# Mutational Analysis of a Nanobody Interface on an HD-GYP Domain

## The target and its site

The target is an HD-GYP domain-containing protein from an unclassified member of the Nitrospirota; domains of this family typically break down the bacterial second messenger cyclic di-GMP. The binder is a nanobody of 120 residues, and both chains are numbered sequentially, so its numbers are not those of an antibody scheme.

Target sequence: MDGSIGHGKVVALLSFAVATMLGMSESDKRELLLASFLADIGKQIVPYHLLNRKGRLATGEFETVKKHALESAKILRTMGYDSEALTETVLHSHESYDGSGYPDGLAGEKIPIGARILVVMDAYDALTSWRPYREPWERHAAFDEIRRGAAKGMYDPKVVQALGSLLT

Starting nanobody sequence: QVKLQQSGGGLVQPGGSLRLSCAASESIFRIGAMGWYRQAPGNQRELVATISIRDGTLYADSVKGRFTISRDNAKNTVYLQMNNLEPGDTAVYYCNLKRRLGEIGSFEYWGQGTQVTVSS

This is the structural model for those sequences.
């Protein structure tokens, strides 16, 4: 069974709760909810071996991986989900707060807030969800790992603080 | 294999300045984001500043307005200009090169570290 079954639902619920903690408008929260279900819709165009490869990628392989973010946004527009806020959130849902992500290498608050939330919530969901080959982490341990990631610049600290408030 | 060579640390009085340098063995803007991290005794390593492949910068709140990250692509070198140094800036500073692509194509390299000491 693919361990990604149900990820969108858990990510969406957690993202909505975090967005509420951050005081986002109802309209912005609905856009974020849609983004959480629709993120990575373009990953199906990335060859399986690239998704699982370790080590350095050649320039052409890197460009292929980056294309999935562009294709996700394009697919949403084709389906009639053409809100700029939604498509920008999906496009940038793989940016890292420290600028080391993709597709554009955005850093800090230049990353759409919805994308900053999704990055944190996807990490939390991945650590705490059942996987065929690994026991889920306890919530406290998963949050501690995310807090360490924020200290390294992976995550927006304000998003991580909001998640922490929700979990206590 | 990427090698990061650091220089420029030392002892300085409060209010002083230092410039840290980090030279990469390969072109750094083809590979990923460069950054500076620091670790004081008893603490975890924390972000100080990063510069992305598109020259976007991020600074820790504690150093904003005092520190400037920059790079010279011809020399494969990233710099950290540290002004108005405070005793709380005392730490070992590490240069970092990384790229995050989820599980694929991610990498991270560290420099050897350099001590910065701000005497009170």
């Amino acid at each position: 069974m693919d361990g990604s079954i149900g990820h969108g639902k858990v990510v969406a619920l957690l993202s909505f709760a975090v967005a509420t903690m951050l005081g986002m408008s109802e309209s912005d929260k609905r856009e974020l909810l849609l983004a959480s279900f629709l993120a990575d819709i373009g990953k199906q165009i990335v060859p399986y071996h690239l998704l699982n490869r370790k080590g350095r990628l050649a320039t052409g392989e890197f460009e292929t991986v980056k294309k999935h973010a562009l294709e996700s946004a394009k697919i949403l527009r084709t389906m009639g989900y053409d809100s700029e806020a939604l498509t920008e959130t999906v496009l940038h849902s793989h940016e890292s707060y420290d600028g080391s992500g993709y597709p554009d290498g955005l850093a800090g608050e230049k990353i759409p807030i919805g994308a900053r939330i999704l990055v944190v919530m996807d990490a939390y969901d991945a650590l705490t969800s059942w996987r065929p080959y690994r026991e889920p982490w306890e919530r406290h341990a998963a949050f501690d790992e995310i807090r360490r990631g924020a200290a390294k610049g992976m995550y927006d600290p304000k998003v991580v603080q909001a998640l922490g408030s929700l979990l206590t | 294999q990427v090698k990061l060579q650091q220089s420029g640390g030392g002892l300085v009085q409060p209010g002083g300045s230092l410039r840290l340098s980090c030279a990469a063995s390969e072109s750094i803007f083809r590979i990923g984001a460069m950054g500076w991290y620091r670790q004081a005794p008893g603490n975890q390593r924390e972000l100080v500043a990063t510069i992305s492949i598109r020259d976007g910068t991020l600074y820790a709140d504690s150093v904003k307005g005092r520190f400037t990250i920059s790079r010279d692509n011809a020399k494969n070198t990233v710099y950290l200009q540290m002004n108005n140094l405070e005793p709380g800036d005392t730490a070992v500073y590490y240069c970092n090169l990384k790229r995050r692509l989820g599980e694929i194509g991610s990498f991270e390299y560290w420099g050897q570290g350099t001590q910065v000491t701000v005497s009170s």

In the starting model, the nanobody faces a target loop containing Tyr97, Asp98, Gly99, Ser100, Asp104 and Gly105. Beside it lies a greasy patch that includes Leu50, Leu51, Phe62 and Val65, and at the far edge sit Ala151, Lys152 and Met154. CDR2 covers the loop: Thr50 and Leu58 meet target Asp98, Ser52 meets Gly99 and Gly105, and Arg54 pairs with Asp104. CDR3 reaches both regions, with Lys98 pairing with target Asp98 while Arg99, Leu101 and Ile104 lie on the greasy patch.

All structures and outcomes here are computed by a structure prediction model; none has been confirmed by experiment. Each trial mutates the reference, the best design so far, which at first is the starting nanobody.

## 1. S52R/G105Y/S106T

The first trial joins one CDR2 mutation, S52R, to two in CDR3, G105Y and S106T. The variant is predicted to bind much more weakly, and the reference is kept. In the reference, Ser52 packs on target Gly99 and its side chain hydrogen-bonds to the backbone of Gly105, Gly105 of the nanobody grazes the target, and Ser106 has no steady contact. The variant's complex is not modelled with confidence, so its contacts cannot be read. Arginine's bulk may not suit the place of a small serine, though the trial does not isolate it.

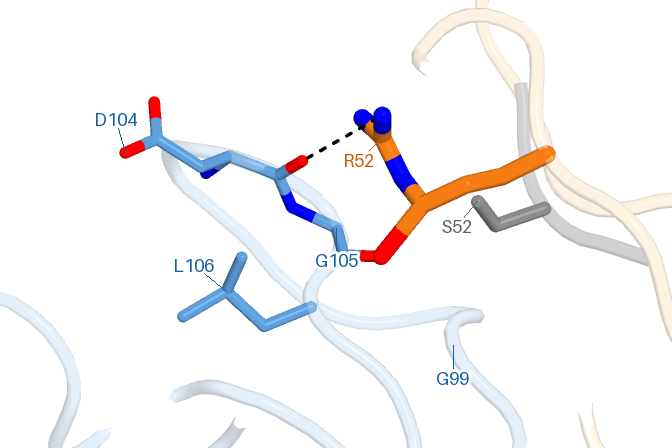
Close-up of S52R near target Gly99, Asp104, Gly105 and Leu106, with the old side chain in gray, the new one in orange and target residues in blue. Each close-up shows one of several predicted models, with close polar atoms joined by dashes; the text counts only contacts that most of the models share.

## 2. L58F/R100K/I104W

This trial places L58F in CDR2 and R100K/I104W in CDR3. It is predicted to bind more weakly, so the reference stands. Phe58 keeps target Tyr97 but loses Asp98, and Lys100 keeps its backbone pairing with Ser100 but loses Met154. Trp104 spreads over a wider area than Ile104, including target Val46, Val65 and Tyr102, and hydrogen-bonds to Tyr102. The added contacts do not explain the poorer result, and the three mutations cannot be separated.

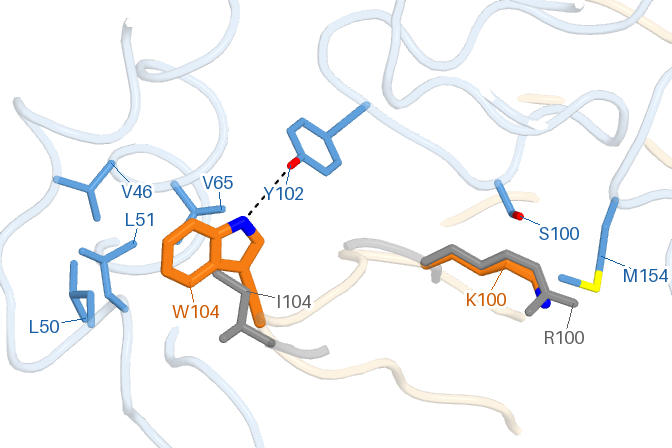
Close-up of I104W and R100K, with target Val46, Leu50, Leu51, Val65, Ser100, Tyr102 and Met154.

## 3. E26D/A33K/L101I/S106R

Two mutations in CDR1, E26D and A33K, are combined with L101I and S106R in CDR3. Predicted binding is much weaker, and the reference does not change. Ala33 had packed on target Ser100 and Leu101 on Phe62, Val65 and Tyr102, while Glu26 and Ser106 contributed little. The model settles on no reliable arrangement for the variant. One plausible factor is the long, charged lysine replacing a small alanine against the loop, but any of the four could be involved.

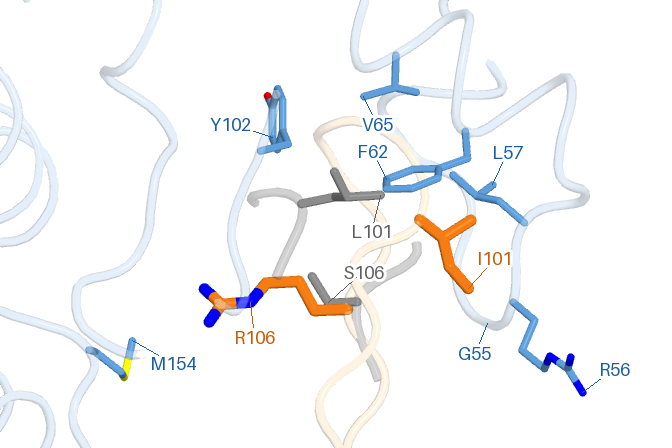
Close-up of L101I and S106R, the variant laid onto the earlier design's pose, with target Gly55, Arg56, Leu57, Phe62, Val65, Tyr102 and Met154.

## 4. I31L

I31L is a single mutation in CDR1. It makes essentially no difference to predicted binding, and the reference is retained. Ile31 only brushes target Arg56; Leu31 instead brushes Thr59 and Phe62. The two side chains are similar in size and greasiness, and neither makes a substantial contact, which probably accounts for the neutral result.

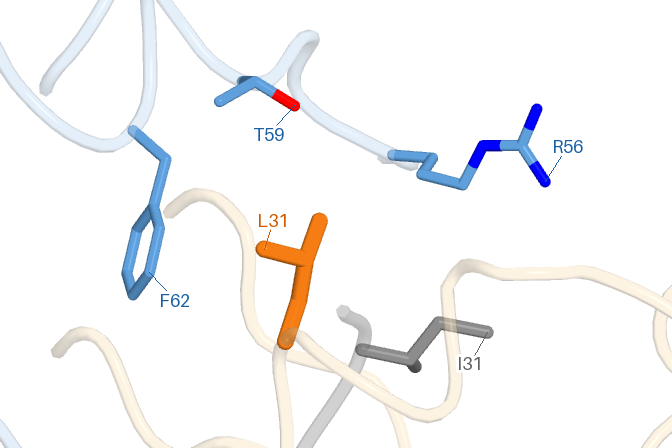
Close-up of I31L, with target Arg56, Thr59 and Phe62.

## 5. L58H

Here CDR2 position 58 is tested alone, with histidine replacing leucine. The variant is predicted to bind much more weakly, and the reference remains. Leu58 packs on target Tyr97 and Asp98, whereas the histidine variant yields no trustworthy complex. As the only mutation, L58H is responsible for the predicted loss. Histidine is more polar than leucine and may replace its greasy packing poorly.

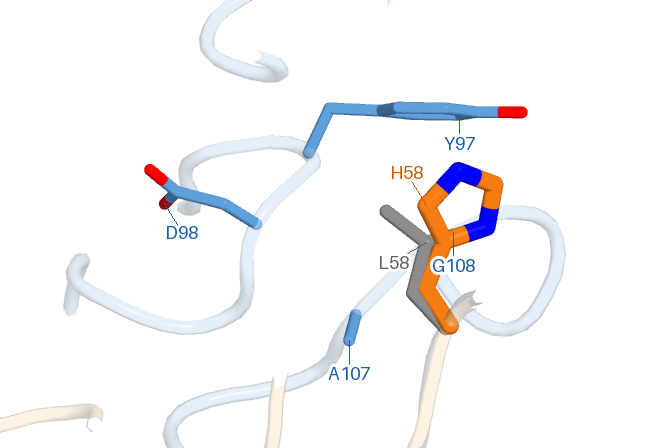
Close-up of L58H, with target Tyr97, Asp98, Ala107 and Gly108.

## 6. R99Y/R100H/I104L

All three mutations of this trial, R99Y, R100H and I104L, lie in CDR3. Together they leave predicted binding about level, and the reference is not replaced. Tyr99 gives up the packing of Arg99 on target Phe62 for light touches on Leu57 and Ser100. His100 loses Met154 but adds a side-chain hydrogen bond to Ser100, and Leu104 still packs on Leu50 and Leu51. Gains and losses may offset one another, since Glu103 also forms a salt bridge with target Lys43.

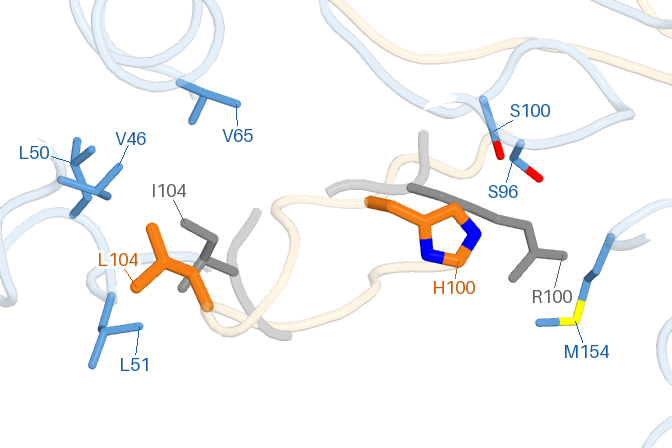
Close-up of I104L and R100H, with target Val46, Leu50, Leu51, Val65, Ser96, Ser100 and Met154.

## 7. K98R/R99V/E103P

CDR3 again takes three mutations: K98R, R99V and E103P. This variant is predicted to bind more tightly and becomes the reference. Arg98 keeps the salt bridge with target Asp98 and adds packing on Met154, Val99 packs on Leu57 as well as Phe62, and Pro103 reaches Asp122. The whole pose shifts, bringing Arg100 to Ser96 but costing Leu47 its backbone bond to Ala151. Greasy valine plausibly suits Phe62 better than charged arginine does, but the gain belongs to the set.

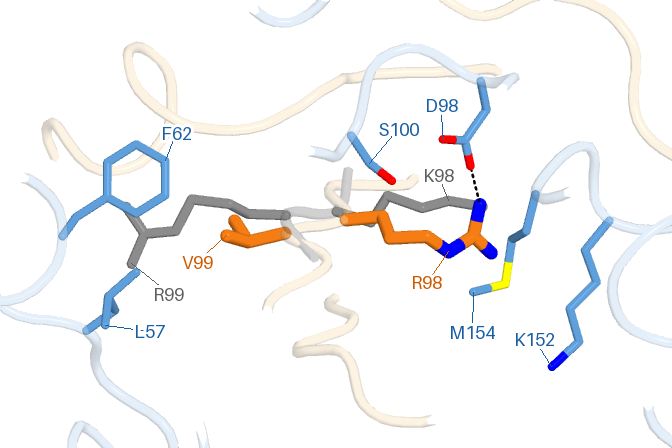
Close-up of K98R and R99V, with target Leu57, Phe62, Asp98, Ser100, Lys152 and Met154.

## 8. F107L

F107L is a lone mutation near the end of CDR3. It is predicted to bind more tightly, and the reference now carries Leu107. Phe107 packs on target Leu51 and Leu57, while the smaller leucine keeps only Leu51. Meanwhile Arg100 changes partners: its side chain hydrogen-bonds to the backbone of His94 and packs on Gly101, giving up hydrogen bonds to Ser96 and the backbone of Met154. This exchange does not clearly explain the improvement.

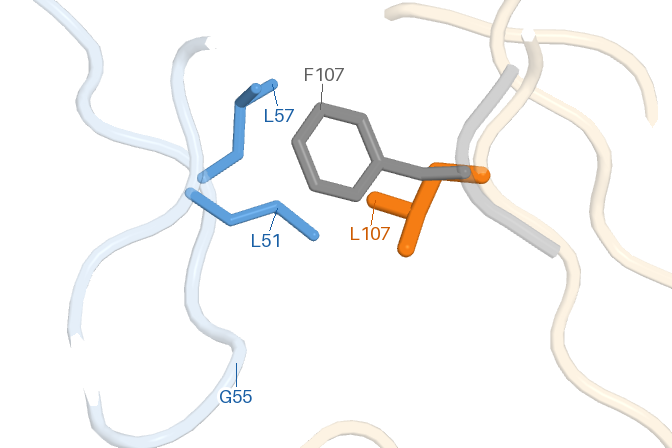
Close-up of F107L, with target Leu51, Gly55 and Leu57.

## 9. G32N/I53H/R100H

This trial combines G32N in CDR1, I53H in CDR2 and R100H in CDR3. Predicted binding becomes much weaker, and the reference is unchanged. Asn32 gains packing on target Phe62 and Ser100 and a hydrogen bond to the backbone of Ser100, while His53 adds only light touches. His100 loses the bond to the backbone of His94, and Arg98 loses Met154. The lost arginine contact may matter, but the contacts do not account for so large a drop.

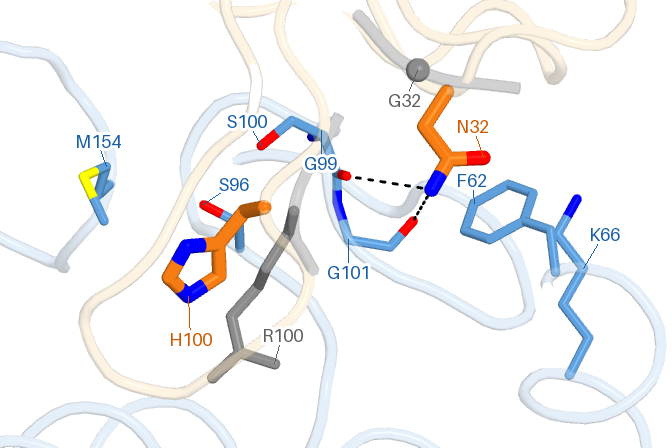
Close-up of R100H and G32N, with target Phe62, Lys66, Ser96, Gly99, Ser100, Gly101 and Met154.

## 10. R54K/G56S/V99Q/S106T

Two CDR2 mutations, R54K and G56S, join V99Q and S106T in CDR3. The variant is predicted to bind more tightly, and all four mutations pass into the reference. Lys54 preserves the salt bridge with target Asp104, and Thr106 touches Met154 as lightly as Ser106 did. Ser56 now packs on Leu106 and Ala107 and hydrogen-bonds to the backbone of Ala107; Gln99 keeps Phe62 and bonds to the backbone of Ser100. These new polar contacts are the likeliest source of the gain, though the trial cannot divide it between them.

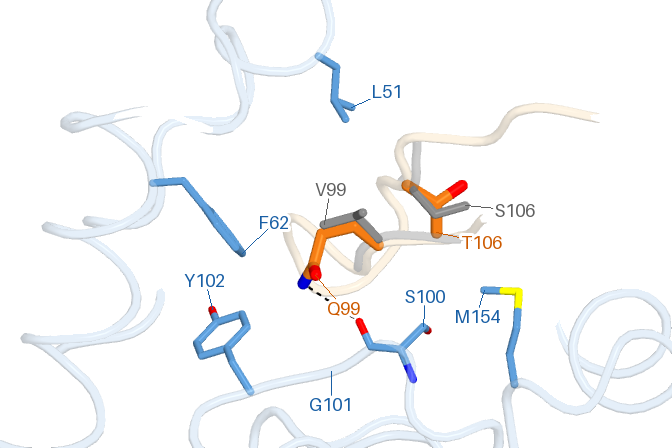
Close-up of V99Q and S106T, with target Leu51, Phe62, Ser100, Gly101, Tyr102 and Met154.

## 11. R100K

R100K is tried alone in CDR3. Predicted binding is practically unchanged, and the reference keeps Arg100. The arginine side chain hydrogen-bonds to the backbone of target His94 and packs on Ser96 and Gly101. Lysine loses that bond and Ser96 but packs on His94 and Gly101, and the backbone pairing with Ser100 survives. Retaining both the positive charge and the backbone pairing may be enough here.

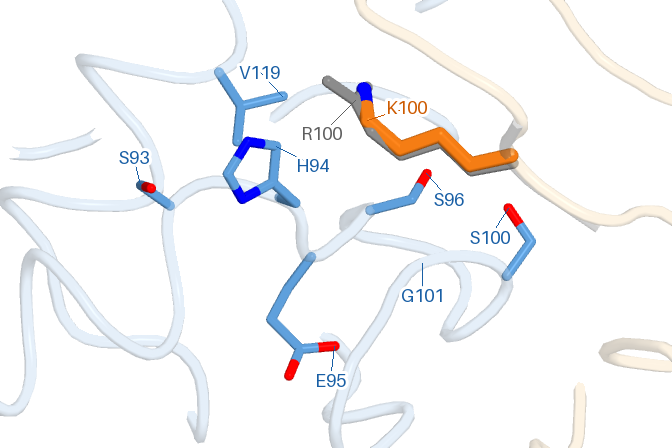
Close-up of R100K, with target Ser93, His94, Glu95, Ser96, Ser100, Gly101 and Val119.

## 12. L58D/I104V/G105R

L58D in CDR2 is combined with I104V and G105R in CDR3. The result is much weaker predicted binding, with no change of reference. Asp58 loses the packing on target Tyr97 and Asp98, Thr50 loses its bond to the backbone of Asp98, and Ser56 loses its bond to Ala107. Val104 gives up Ala126, while Arg105 gains a bond to the backbone of Arg53. An acid placed near target Asp98 would be expected to repel it, a likely contributor, though not an isolated one.

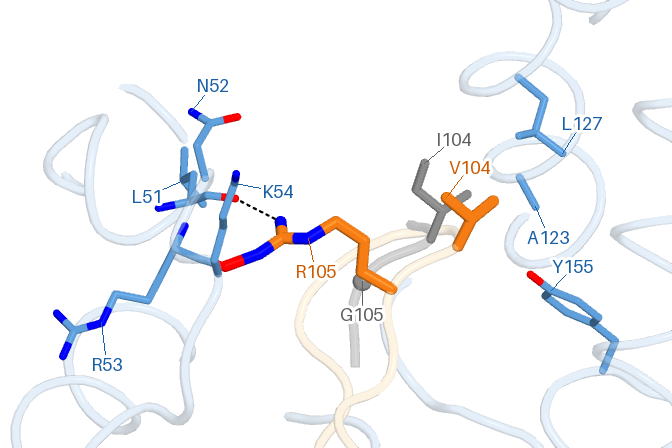
Close-up of I104V and G105R, with target Leu51, Asn52, Arg53, Lys54, Ala123, Leu127 and Tyr155.

## 13. I31L/K54R/R100K/T106A

The mutations here are I31L in CDR1, K54R in CDR2, and R100K and T106A in CDR3. Taken together, they are predicted to bind about as tightly as the reference, which is kept. Arg54 maintains the salt bridge with target Asp104, and Lys100 keeps its backbone pairing with Ser100 while its side chain bonds to the backbone of Glu95. Leu31 and Ala106 make only slight contact. The conserved charge at positions 54 and 100 fits the small effect.

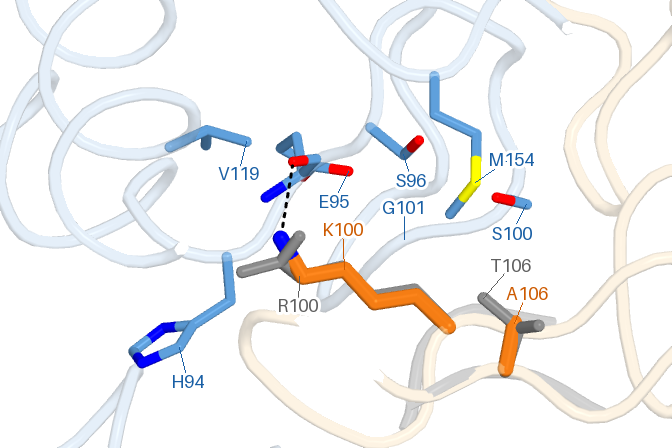
Close-up of R100K and T106A, with target His94, Glu95, Ser96, Ser100, Gly101, Val119 and Met154.

## 14. A33Q/S52L/L101R/G105N

This set spans all three loops: A33Q, S52L, L101R and G105N. It is predicted to bind much more weakly, leaving the reference in place. Ala33 had packed on target Gly99 and Ser100, Ser52 had bonded to the backbone of Gly105, and Leu101 had packed on Leu57 and Phe62. No dependable model replaces these contacts. A charged arginine is a poor match for the greasy surface under Leu101, but its share of the loss is unknown.

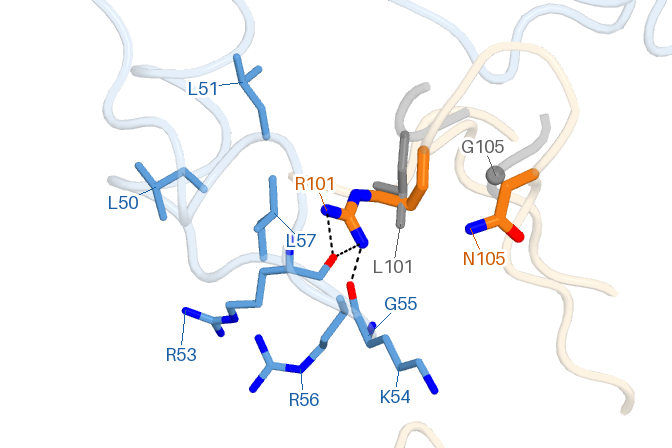
Close-up of L101R and G105N, with target Leu50, Leu51, Arg53, Lys54, Gly55, Arg56 and Leu57.

## 15. M34L

M34L changes a single CDR1 residue. Predicted binding hardly moves, and the reference stays. Neither Met34 nor Leu34 steadily contacts the target, and both are greasy, so a neutral outcome is unsurprising. Elsewhere, Ile31 and Leu107 now pack on target Leu57, while Lys3 comes near the like-charged Arg56.

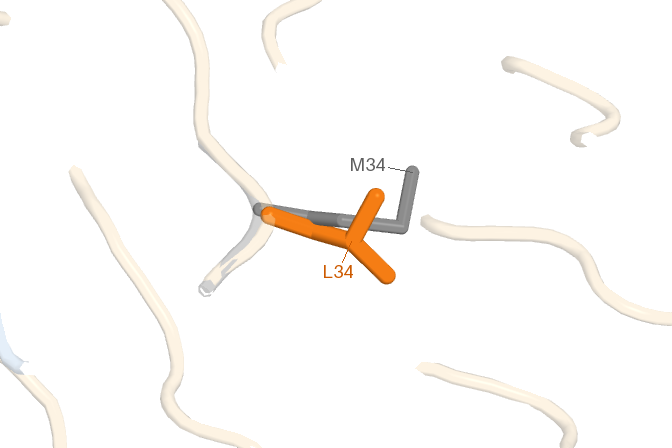
Close-up of M34L, where no target residue is close enough to be drawn.

## 16. I31V/A33Y/R100M/T106W

CDR1 receives I31V and A33Y, and CDR3 receives R100M and T106W. The combination is predicted to bind much more weakly, and the reference is retained. Its complex is too uncertain to show what replaces the packing of Ala33 on target Gly99 and Ser100, or Arg100's bond to the backbone of His94. Tyrosine is far bulkier than alanine and may crowd the loop; the loss of charge at position 100 could also contribute.

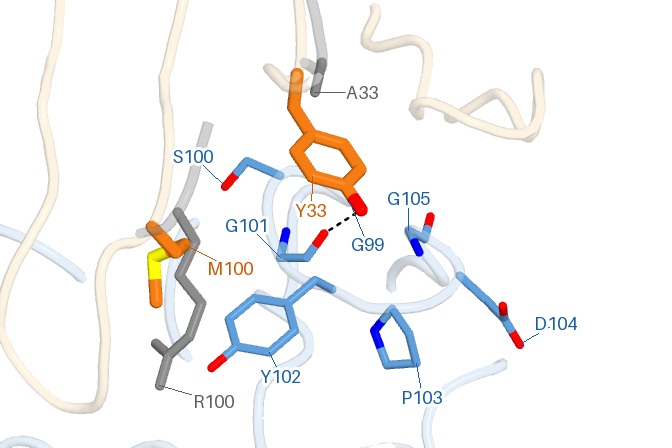
Close-up of R100M and A33Y, with target Gly99, Ser100, Gly101, Tyr102, Pro103, Asp104 and Gly105.

## 17. I31S/R100D/G105L/E108P

I31S in CDR1 accompanies three CDR3 mutations, R100D, G105L and E108P. Predicted binding is much weaker, and the reference is not displaced. Of the four original residues, only Arg100 makes substantial contacts, at target His94, Ser96, Ser100 and Gly101; the variant offers no clear pose for comparison. Reversing the charge at position 100 is a reasonable suspect, but the other mutations may share the effect.

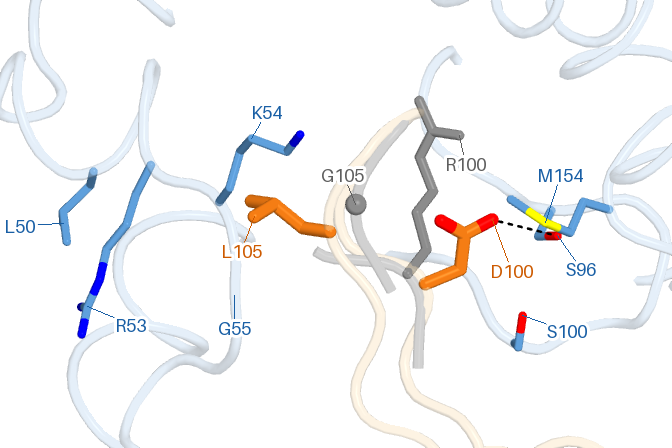
Close-up of R100D and G105L, with target Leu50, Arg53, Lys54, Gly55, Ser96, Ser100 and Met154.

## The final design

The best design is the reference set in trial 10. It differs from the starting nanobody by R54K/G56S/K98R/R99Q/E103P/S106T/F107L and is predicted to bind much more tightly, with a confidently modelled interface.

Final nanobody sequence: QVKLQQSGGGLVQPGGSLRLSCAASESIFRIGAMGWYRQAPGNQRELVATISIKDSTLYADSVKGRFTISRDNAKNTVYLQMNNLEPGDTAVYYCNLRQRLGPIGTLEYWGQGTQVTVSS

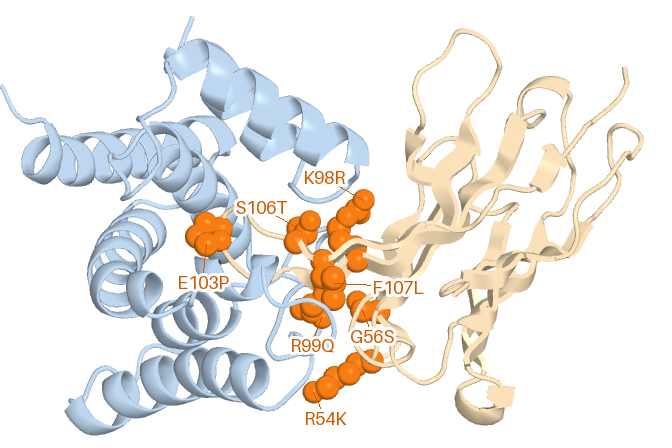
The whole final complex, with the target in pale blue, the binder in pale orange and the side chains that differ from the start as orange spheres.

## What this target wants from a binder

The predictions favor a nanobody that grips the target's 94–107 loop with CDR2 and CDR3 while CDR3 also covers the neighboring greasy patch. Position 58 gives the firmest lesson: leucine packs on target Tyr97 and Asp98, histidine alone is predicted to be very costly, and the sets containing phenylalanine or aspartate also fare worse.

Basic side chains suit positions 54 and 98, where they pair with target Asp104 and Asp98. Lysine and arginine appear interchangeable at 54. At position 100, lysine matches arginine when tested alone. Histidine gives mixed results there, and the sets with methionine or aspartate do much worse, so a basic residue is the safer choice.

Small residues are favored where the nanobody meets the loop closely: alanine at 33 and serine at 52. Every set that enlarges either one is predicted to be much weaker, although other mutations always came along. Serine at 56 and glutamine at 99 add polar contacts within a successful set. Thr50 and Tyr37 also bond to the target backbone, but neither was varied.

On the greasy side, leucine at 101 and isoleucine at 104 are sensible to keep. Leucine at 104 appears tolerable, while tryptophan there came with a weaker prediction. Leucine at 107 is favored over phenylalanine on direct evidence, and proline at 103 belongs to a set that helped. Positions 31 and 34 tolerate leucine with little effect. What to avoid, then, is polarity at 58, bulk at 33 and 52, an acid at 58 or 100, and charge at 101, remembering that only histidine at 58 was shown to be harmful by itself.